Designing a nanobody against a Bacteroidota ferredoxin subunit

A tryptophan lies beside a tyrosine on a strand of our target, forming an aromatic patch among loops. The target is a Bacteroidota protein described as the ferredoxin subunit of nitrite reductase or a ring-hydroxylating dioxygenase, and the binder is a 112-residue nanobody.

Target sequence: MKQILASFCLLLLLSCSGDDSTNNCNYLLNVGVNTTINLNLPQFSQLMFTSNSVYIPNQGNAGIIVINAGTGLYAWDAADPNHQLTNCSLLTIEGANGKCGCSDENEYSLFTGLSVNNPLPCALKAYRVTPLSNNQYSITN

Starting nanobody: EVQLVESGGGLVQAGGSLRLSCVASGITFGRFSLAWYRQPPGNERDWVATIFGDITFYADSVKGRFTVSRDNAKNTLYLQMNSLEPEDTATYYCWDNLDNIWGQGTLVTVSS

Backbone model:
């Protein structure tokens, strides 16, 4: 009884220690997104110009950041994908970058969705942007 | 049907090399993030490498040994794996960020 219990506890300890540091990029949820923006409206009109971006609340995990990348509009989930979603995970737009509000200060290029200071495992979660008529765009996953 | 299909896995001796391929059908790869992940036997999936356009990122454990690339004309993502170690034994998966789809995986076994 005691030796079997001790061996079982030792096996559990060995199993648990290896997995706690792994980032497998599954912190964010696959929330359905299907919305339309209209660049003729004041809140979106800056997206007509390269390097400008807007924040759309109440979509995805923490809202959506849309940027005019010159090659098209790119849409990113505004949640930092590299740790568990918390109140500080919201990316704040700083120029062409999104900066995490948590103490890690993770920062991402809105042109690529990749970290800018050092490589991080998880890119920003992307949403598809499809042009419609009359300066309208759908954002979907 | 939209699919990602990995290939190029197999058994290789430590110190050897393999090149993995991930071919998309039903979609065309663009500039957006594509990534390789791996799942060692009995463990969770680990990030390996990411590419966006020509910009590449690597996990510390594979930096300098692995190279991710893409060939848009062939609609294919590649992972060149050099100086393989037994710890690289895993099922390797490709992932497409924009469509949020995964391949079914290709097994790499590195013998000591």
């Amino acid at each position: 009884m005691k030796q079997i219990l001790a061996s079982f506890c030792l096996l559990l300890l060995l199993s648990c220690s290896g997995d706690d540091s792994t980032n497998n990029c599954n912190y964010l949820l696959n929330v359905g997104v299907n919305t339309t923006i209209n660049l003729n409206l004041p809140q979106f009109s800056q997206l007509m110009f390269t390097s400008n971006s807007v924040y759309i609340p109440n979509q995805g995990n923490a809202g959506i950041i849309v940027i005019n990348a010159g090659t098209g509009l790119y849409a990113w989930d505004a949640a930092d994908p590299n740790h568990q979603l918390t109140n500080c995970s919201l990316l704040t737009i700083e120029g062409a970058n999104g900066k995490c509000g948590c103490s890690d200060e993770n920062e991402y290029s809105l042109f690529t969705g990749l970290s800018v200071n050092n490589p991080l495992p998880c890119a920003l979660k992307a949403y598809r942007v499809t042009p419609l008529s009359n300066n309208q765009y759908s954002i979907t996953n | 049907e939209v699919q990602l299909v990995e290939s190029g896995g197999g058994l290789v001796q430590a110190g050897g090399s393999l090149r993995l391929s991930c071919v998309a059908s039903g979609i065309t790869f663009g500039r957006f993030s594509l990534a390789w992940y791996r799942q060692p036997p009995g463990n969770e999936r680990d990030w390996v490498a990411t590419i966006f356009g020509d910009i590449t990122f690597y996990a510390d454990s594979v930096k300098g040994r692995f190279t991710v690339s893409r060939d848009n004309a062939k609609n294919t993502l590649y992972l060149q794996m050099n100086s393989l170690e037994p710890e690289d034994t895993a099922t390797y998966y490709c992932w497409d960020n924009l469509d949020n789809i995964w391949g079914q995986g290709t097994l790499v076994t590195v013998s000591s």

Every structure and binding effect here is predicted by computation, and none is measured in a laboratory. Numbering runs sequentially along each chain, following no antibody scheme.

At the start, the binder's CDR1 meets that patch, target Trp76 and Tyr74. CDR2 lies against target Leu114, CDR3 reaches target Arg128, and the framework touches neighbouring loops. Each step makes substitutions in the best design so far, called the reference, and is judged against it.

1. Should we expect F52L to leave predicted binding intact, or change it? Prediction: change it, much for the worse. In CDR2, Phe52 rests on target Thr112 and Leu114, whereas with leucine the nanobody cannot be placed reliably. Both side chains are hydrophobic, so that property alone appears insufficient here, and shape may matter.

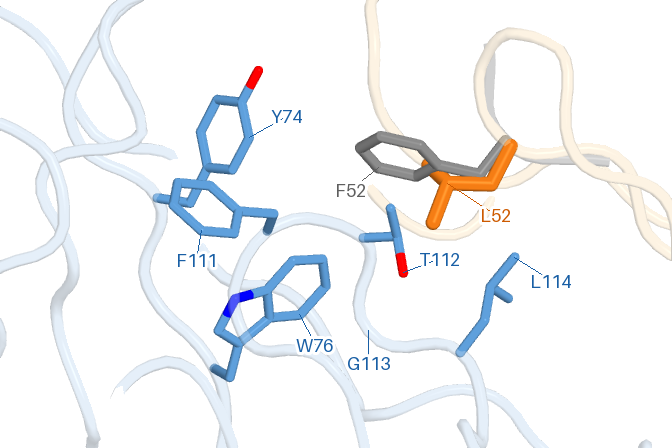
F52L overlaid on the reference pose, with the old side chain gray, the new one orange, and target residues, including Thr112 and Leu114, blue. These views use one predicted model apiece and draw its polar contacts as dashes; the text goes by what most predictions agree on, which may be fewer bonds.

2. True or false: S33R/F52M/F57L makes the nanobody a weaker predicted binder. Prediction: true, it becomes far weaker. Ser33 in CDR1 only grazes target Thr112, Leu114 and Ala123, while Phe52 and Phe57 in CDR2 both lean on Leu114. The variant has no dependable binding geometry. Removing the rings or adding a long, charged arginine could be responsible, and we cannot separate these effects.

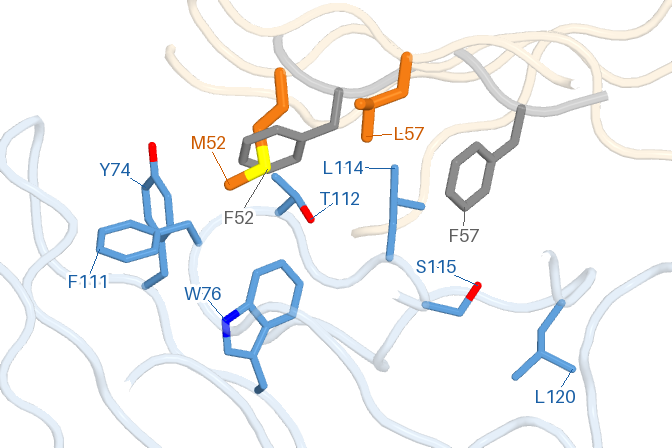
F52M and F57L beside target Thr112, Leu114 and Ser115.

3. Can you tell me whether modelled binding gets worse or better with R31E/L98N/N100I? Prediction: much worse, most likely. In the reference, Arg31 of CDR1 brushes target Tyr74, while in CDR3 Leu98 lies against target Arg128 and Asn100 hydrogen-bonds to target Asn30. The step reverses a charge and swaps polar and nonpolar character at once. No convincing complex emerges, and no single substitution can take the blame.

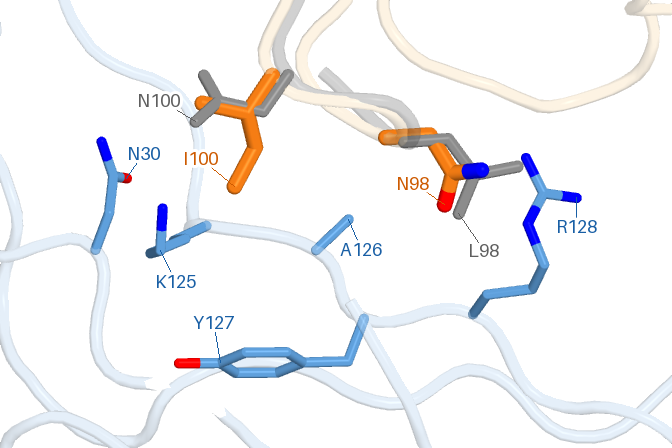
L98N and N100I overlaid on the reference pose, near target Asn30, Lys125 and Arg128.

4. Does L98Y preserve computed binding, or change it? Prediction: it changes it, greatly for the worse. Binder Leu98 sits against target Arg128, whose side chain offers a nonpolar stem as well as a charged tip. With tyrosine, the nanobody's placement becomes uncertain. Perhaps the longer, rigid ring fits poorly where leucine lies.

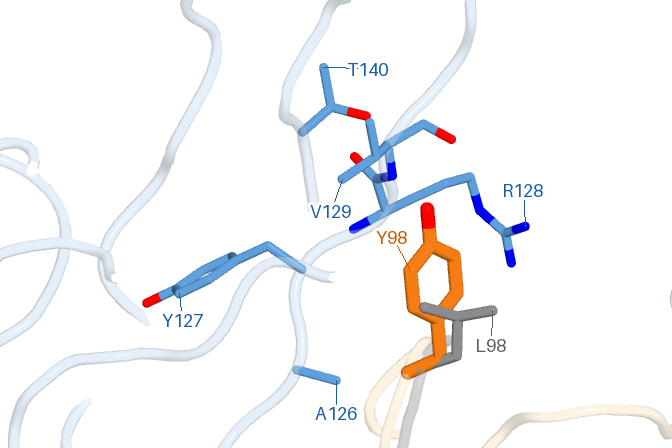
L98Y overlaid on the reference pose, beside target Tyr127, Arg128 and Val129.

5. True or false: D99G weakens predicted binding. Prediction: false; binding barely shifts. Asp99 in CDR3 forms a salt bridge with target Arg128, and glycine keeps no lasting contact with the target. Charged groups must shed water to pair, which may leave this bridge with little net value. The starting design remains the reference.

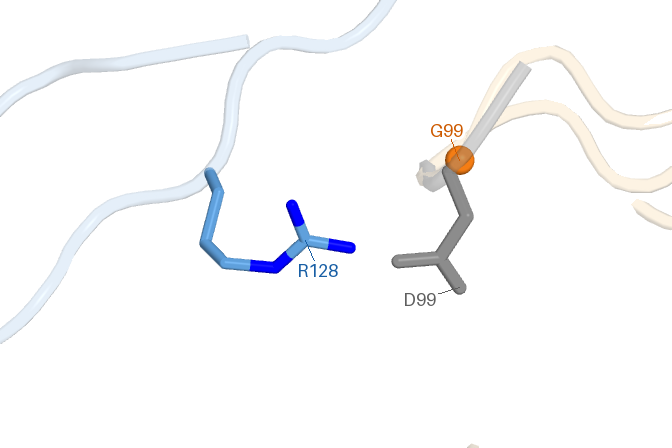
D99G opposite target Arg128.

6. Is modelled binding worse or better with N100H? Prediction: worse, most likely. This CDR3 position trades its hydrogen bond to target Asn30 for contact with target Lys125 and a bond to the Ala126 backbone. In the framework, Tyr37 takes over from Trp47 in bonding to the backbone of target Pro121, and Trp47 gains contact with target Pro119. These exchanges do not clearly explain the decline.

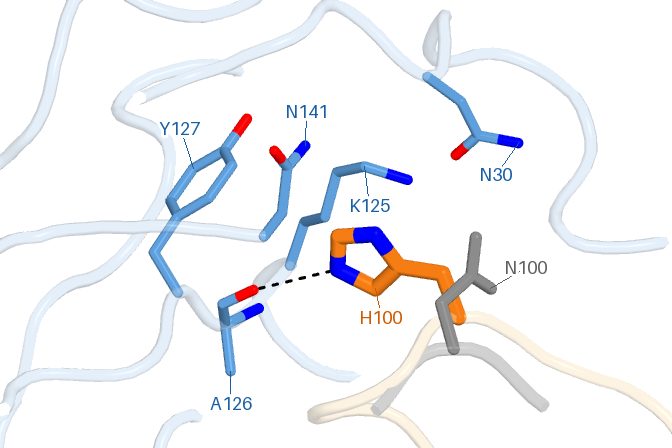
N100H among target Asn30, Lys125 and Ala126.

7. Should we expect binding to stay intact with S33L, or to change? Prediction: to change, much for the worse. Binder Ser33 makes only glancing contact with target Thr112, Leu114 and Ala123, and the leucine variant finds no trustworthy position on the target. The space may be too tight for leucine, since light contact need not mean there is room to fill.

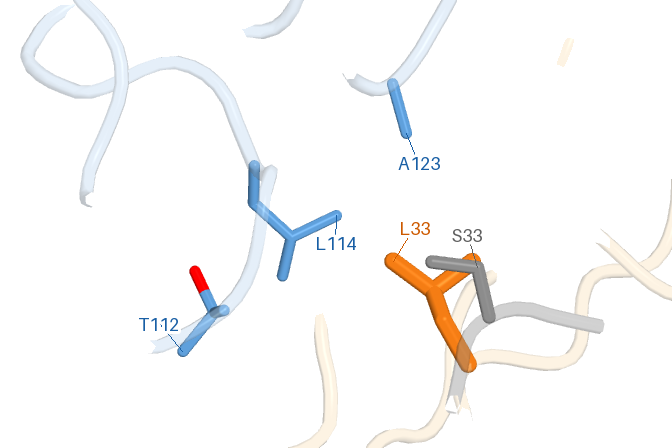
S33L facing target Thr112, Leu114 and Ala123.

8. True or false: T50I/F52Q/N100Y gives a weaker computed binder. Prediction: true, and by a wide margin. Thr50 in CDR2 skims target Leu114 and Pro121, binder Phe52 covers target Thr112 and Leu114, and binder Asn100 bonds to target Asn30. The new complex is too uncertain for us to read its contacts. Added bulk at 50 or 100 and the lost ring at 52 are all possible causes.

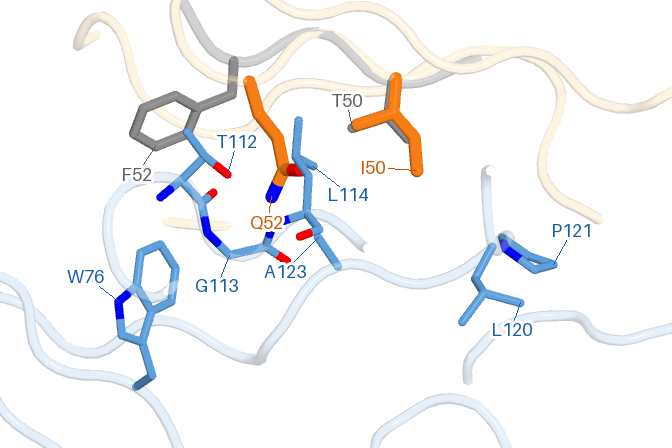
T50I and F52Q overlaid on the reference pose, near target Thr112, Leu114 and Pro121.

9. Can you tell me which way predicted binding moves with S33W/F57V/Y58A? Prediction: it most likely gets far worse. In CDR2, Phe57 spans target Leu114, Ser115 and Pro119, and Tyr58 just reaches Pro119. Both shrink while binder position 33 grows, and no reliable arrangement results. Crowding by tryptophan would agree with step 7, though this combination cannot establish it.

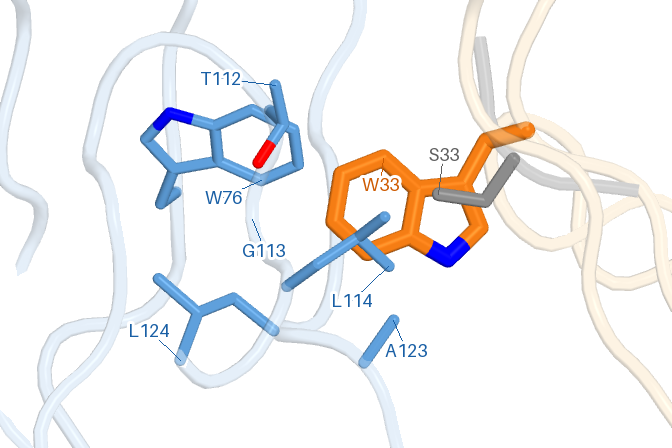
S33W overlaid on the reference pose, beside target Trp76, Leu114 and Ala123.

10. Will S33P/F57Q/N100D leave modelled binding intact, or change it? Prediction: change it, for the better. Binder Pro33 nestles against target Trp76, Leu114 and Ala123, where serine made scant contact. Binder Gln57 still touches target Leu114 and Pro119 and adds hydrogen bonds to the backbone and side chain of Ser115. Binder Asp100 keeps the bond to target Asn30 and gains a salt bridge with Lys125. Elsewhere, binder Tyr37, Trp47 and Phe52 gain contacts with target Pro121, Pro119 and Tyr74, respectively. A compact nonpolar ring and well-matched polar groups plausibly help, but the credit belongs to the set, which becomes the reference.

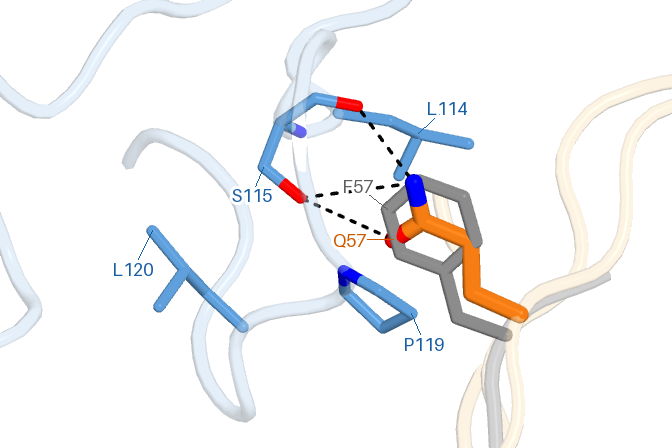
F57Q alongside target Leu114, Ser115 and Pro119.

11. True or false: P33T/F52I/D99Y weakens computed binding. Prediction: true, it becomes much weaker. Binder Thr33 hardly reaches target Thr112 and Ala123, giving up proline's close fit. Binder Ile52 retains target Thr112 and Leu114 but loses Tyr74, as does binder Arg31. Binder Tyr99 rests against target Arg128 in place of the salt bridge. A looser hold on the aromatic patch is a possible cause, though no substitution is tested alone.

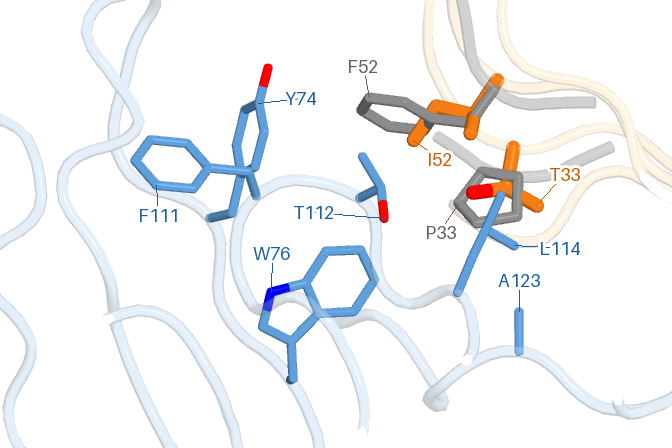
P33T and F52I near target Tyr74, Trp76, Thr112 and Ala123.

12. Does predicted binding get worse or better with D99S? Prediction: most likely neither. Serine gives up the binder's salt bridge to target Arg128 and forms nothing persistent in its place. As with glycine, the charge at 99 seems dispensable. The reference is unchanged and keeps Asp99.

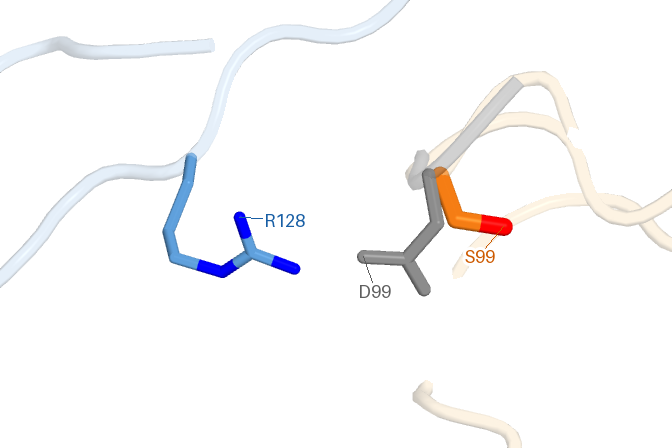
D99S opposite target Arg128.

13. Should we expect F32Y to leave binding as it is, or change it? Prediction: change it, greatly for the better. In CDR1, Tyr32 sits on target Tyr74, Trp76 and Ala126, just as phenylalanine does. The backbone of binder Arg31 gains a hydrogen bond to target Tyr74, while binder Arg31 and Phe52 lose their packing against that residue and binder Pro33 leaves target Trp76. The added hydroxyl may favor a slightly different seating of the loop, but the contacts do not explain so large a gain. This variant becomes the reference.

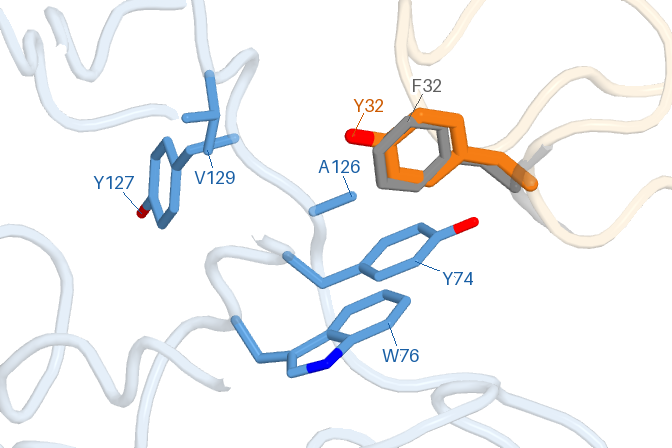
F32Y against target Tyr74, Trp76 and Ala126.

14. True or false: N97Y makes a weaker modelled binder. Prediction: true, it becomes weaker. Asn97 in CDR3 hydrogen-bonds to the backbone of target Leu124. Tyrosine instead bonds to the target backbone at Pro121 and Ala123 and presses on Cys122 and Ala123, while binder Asp100 regains a bond to target Asn30. Despite the new contacts, the small amide seems to suit this stretch of backbone better.

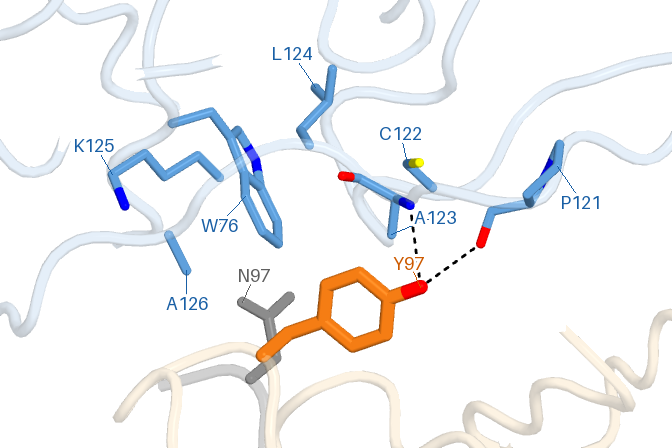
N97Y beside target Pro121, Cys122, Ala123 and Leu124.

15. Can you tell me whether computed binding is worse or better with Y32D? Prediction: far worse, most likely. Binder Asp32 forms a salt bridge with target Arg128 but abandons Tyr74, Trp76 and Ala126. Binder Arg31 loses its backbone bond to target Tyr74, and binder Pro33 parts from target Leu114 and Ala123, although CDR2 picks up some packing. An ion pair apparently cannot replace a ring on this aromatic surface.

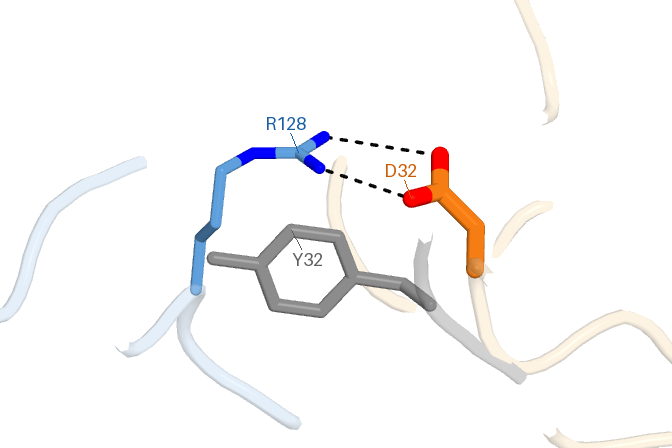
Y32D near target Arg128, with the reference binder overlaid on the variant's pose.

16. Would you expect F52T to leave binding intact, or change it? Prediction: leave it about intact. In the reference, binder Phe52 rests only on target Thr112. Threonine keeps that contact, hydrogen-bonds to the Thr112 backbone and reaches target Leu114. Nearby packing shifts, and binder Arg31 loses its backbone bond to target Tyr74. The hydroxyl may compensate for the ring as leucine cannot, although step 1 starts from a different design. The reference keeps Phe52.

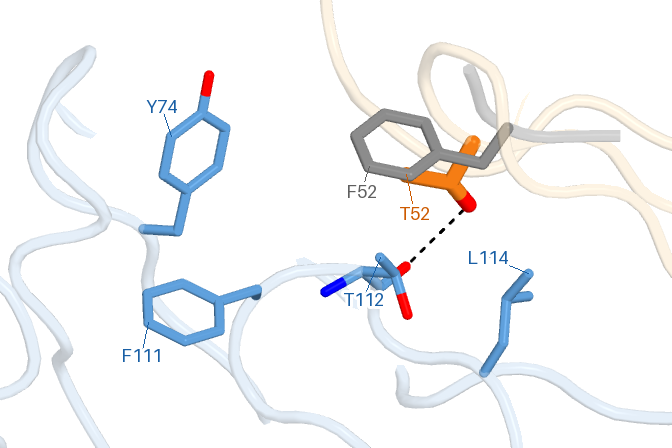
F52T beside target Tyr74, Thr112 and Leu114.

The best design overall comes from step 13 and carries F32Y/S33P/F57Q/N100D. It is predicted to bind far better than the starting nanobody, with a confidently modelled interface.

Final nanobody: EVQLVESGGGLVQAGGSLRLSCVASGITFGRYPLAWYRQPPGNERDWVATIFGDITQYADSVKGRFTVSRDNAKNTLYLQMNSLEPEDTATYYCWDNLDDIWGQGTLVTVSS

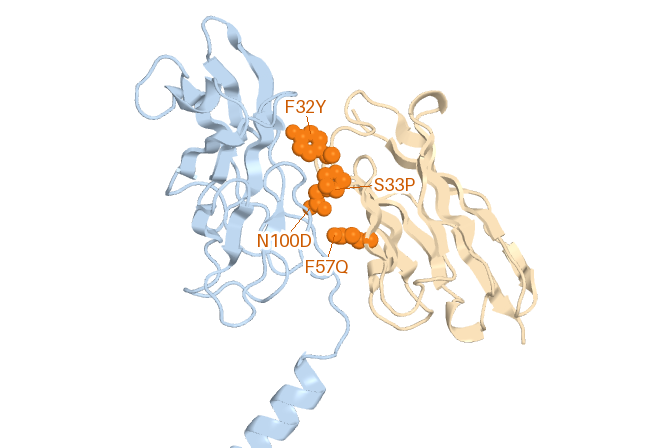
The final complex, with the target pale blue, the binder pale orange, and side chains that differ from the start as orange spheres.

So what does this target want from a binder? The predictions favor an aromatic ring at binder position 32, with tyrosine the best of those tried, over target Tyr74, Trp76 and Ala126. They also favor, as a set, compact proline at 33 against target Leu114 and Ala123, glutamine at 57 bonding to target Ser115, and aspartate at 100, although that aspartate's contacts do not persist in the final model. In CDR3 they favor keeping Asn97 on the backbone of target Leu124, and Leu98 against target Arg128.

The modelled interface also includes binder Tyr37 and Trp47 around target Pro121, binder Ile55 on target Leu114, and binder Glu44 and Asp46 bonding to target Asn24 and Thr22, though no step tests them. Binder position 99 can do without its charge, and position 52 accepts phenylalanine or, in the final design, threonine.

The predictions argue against aspartate at 32, bulky side chains at 33, leucine at 52, tyrosine at 97 or 98, and histidine at 100. On this surface, they favor a ring on the aromatic patch and side chains of fitting size over a salt bridge to target Arg128.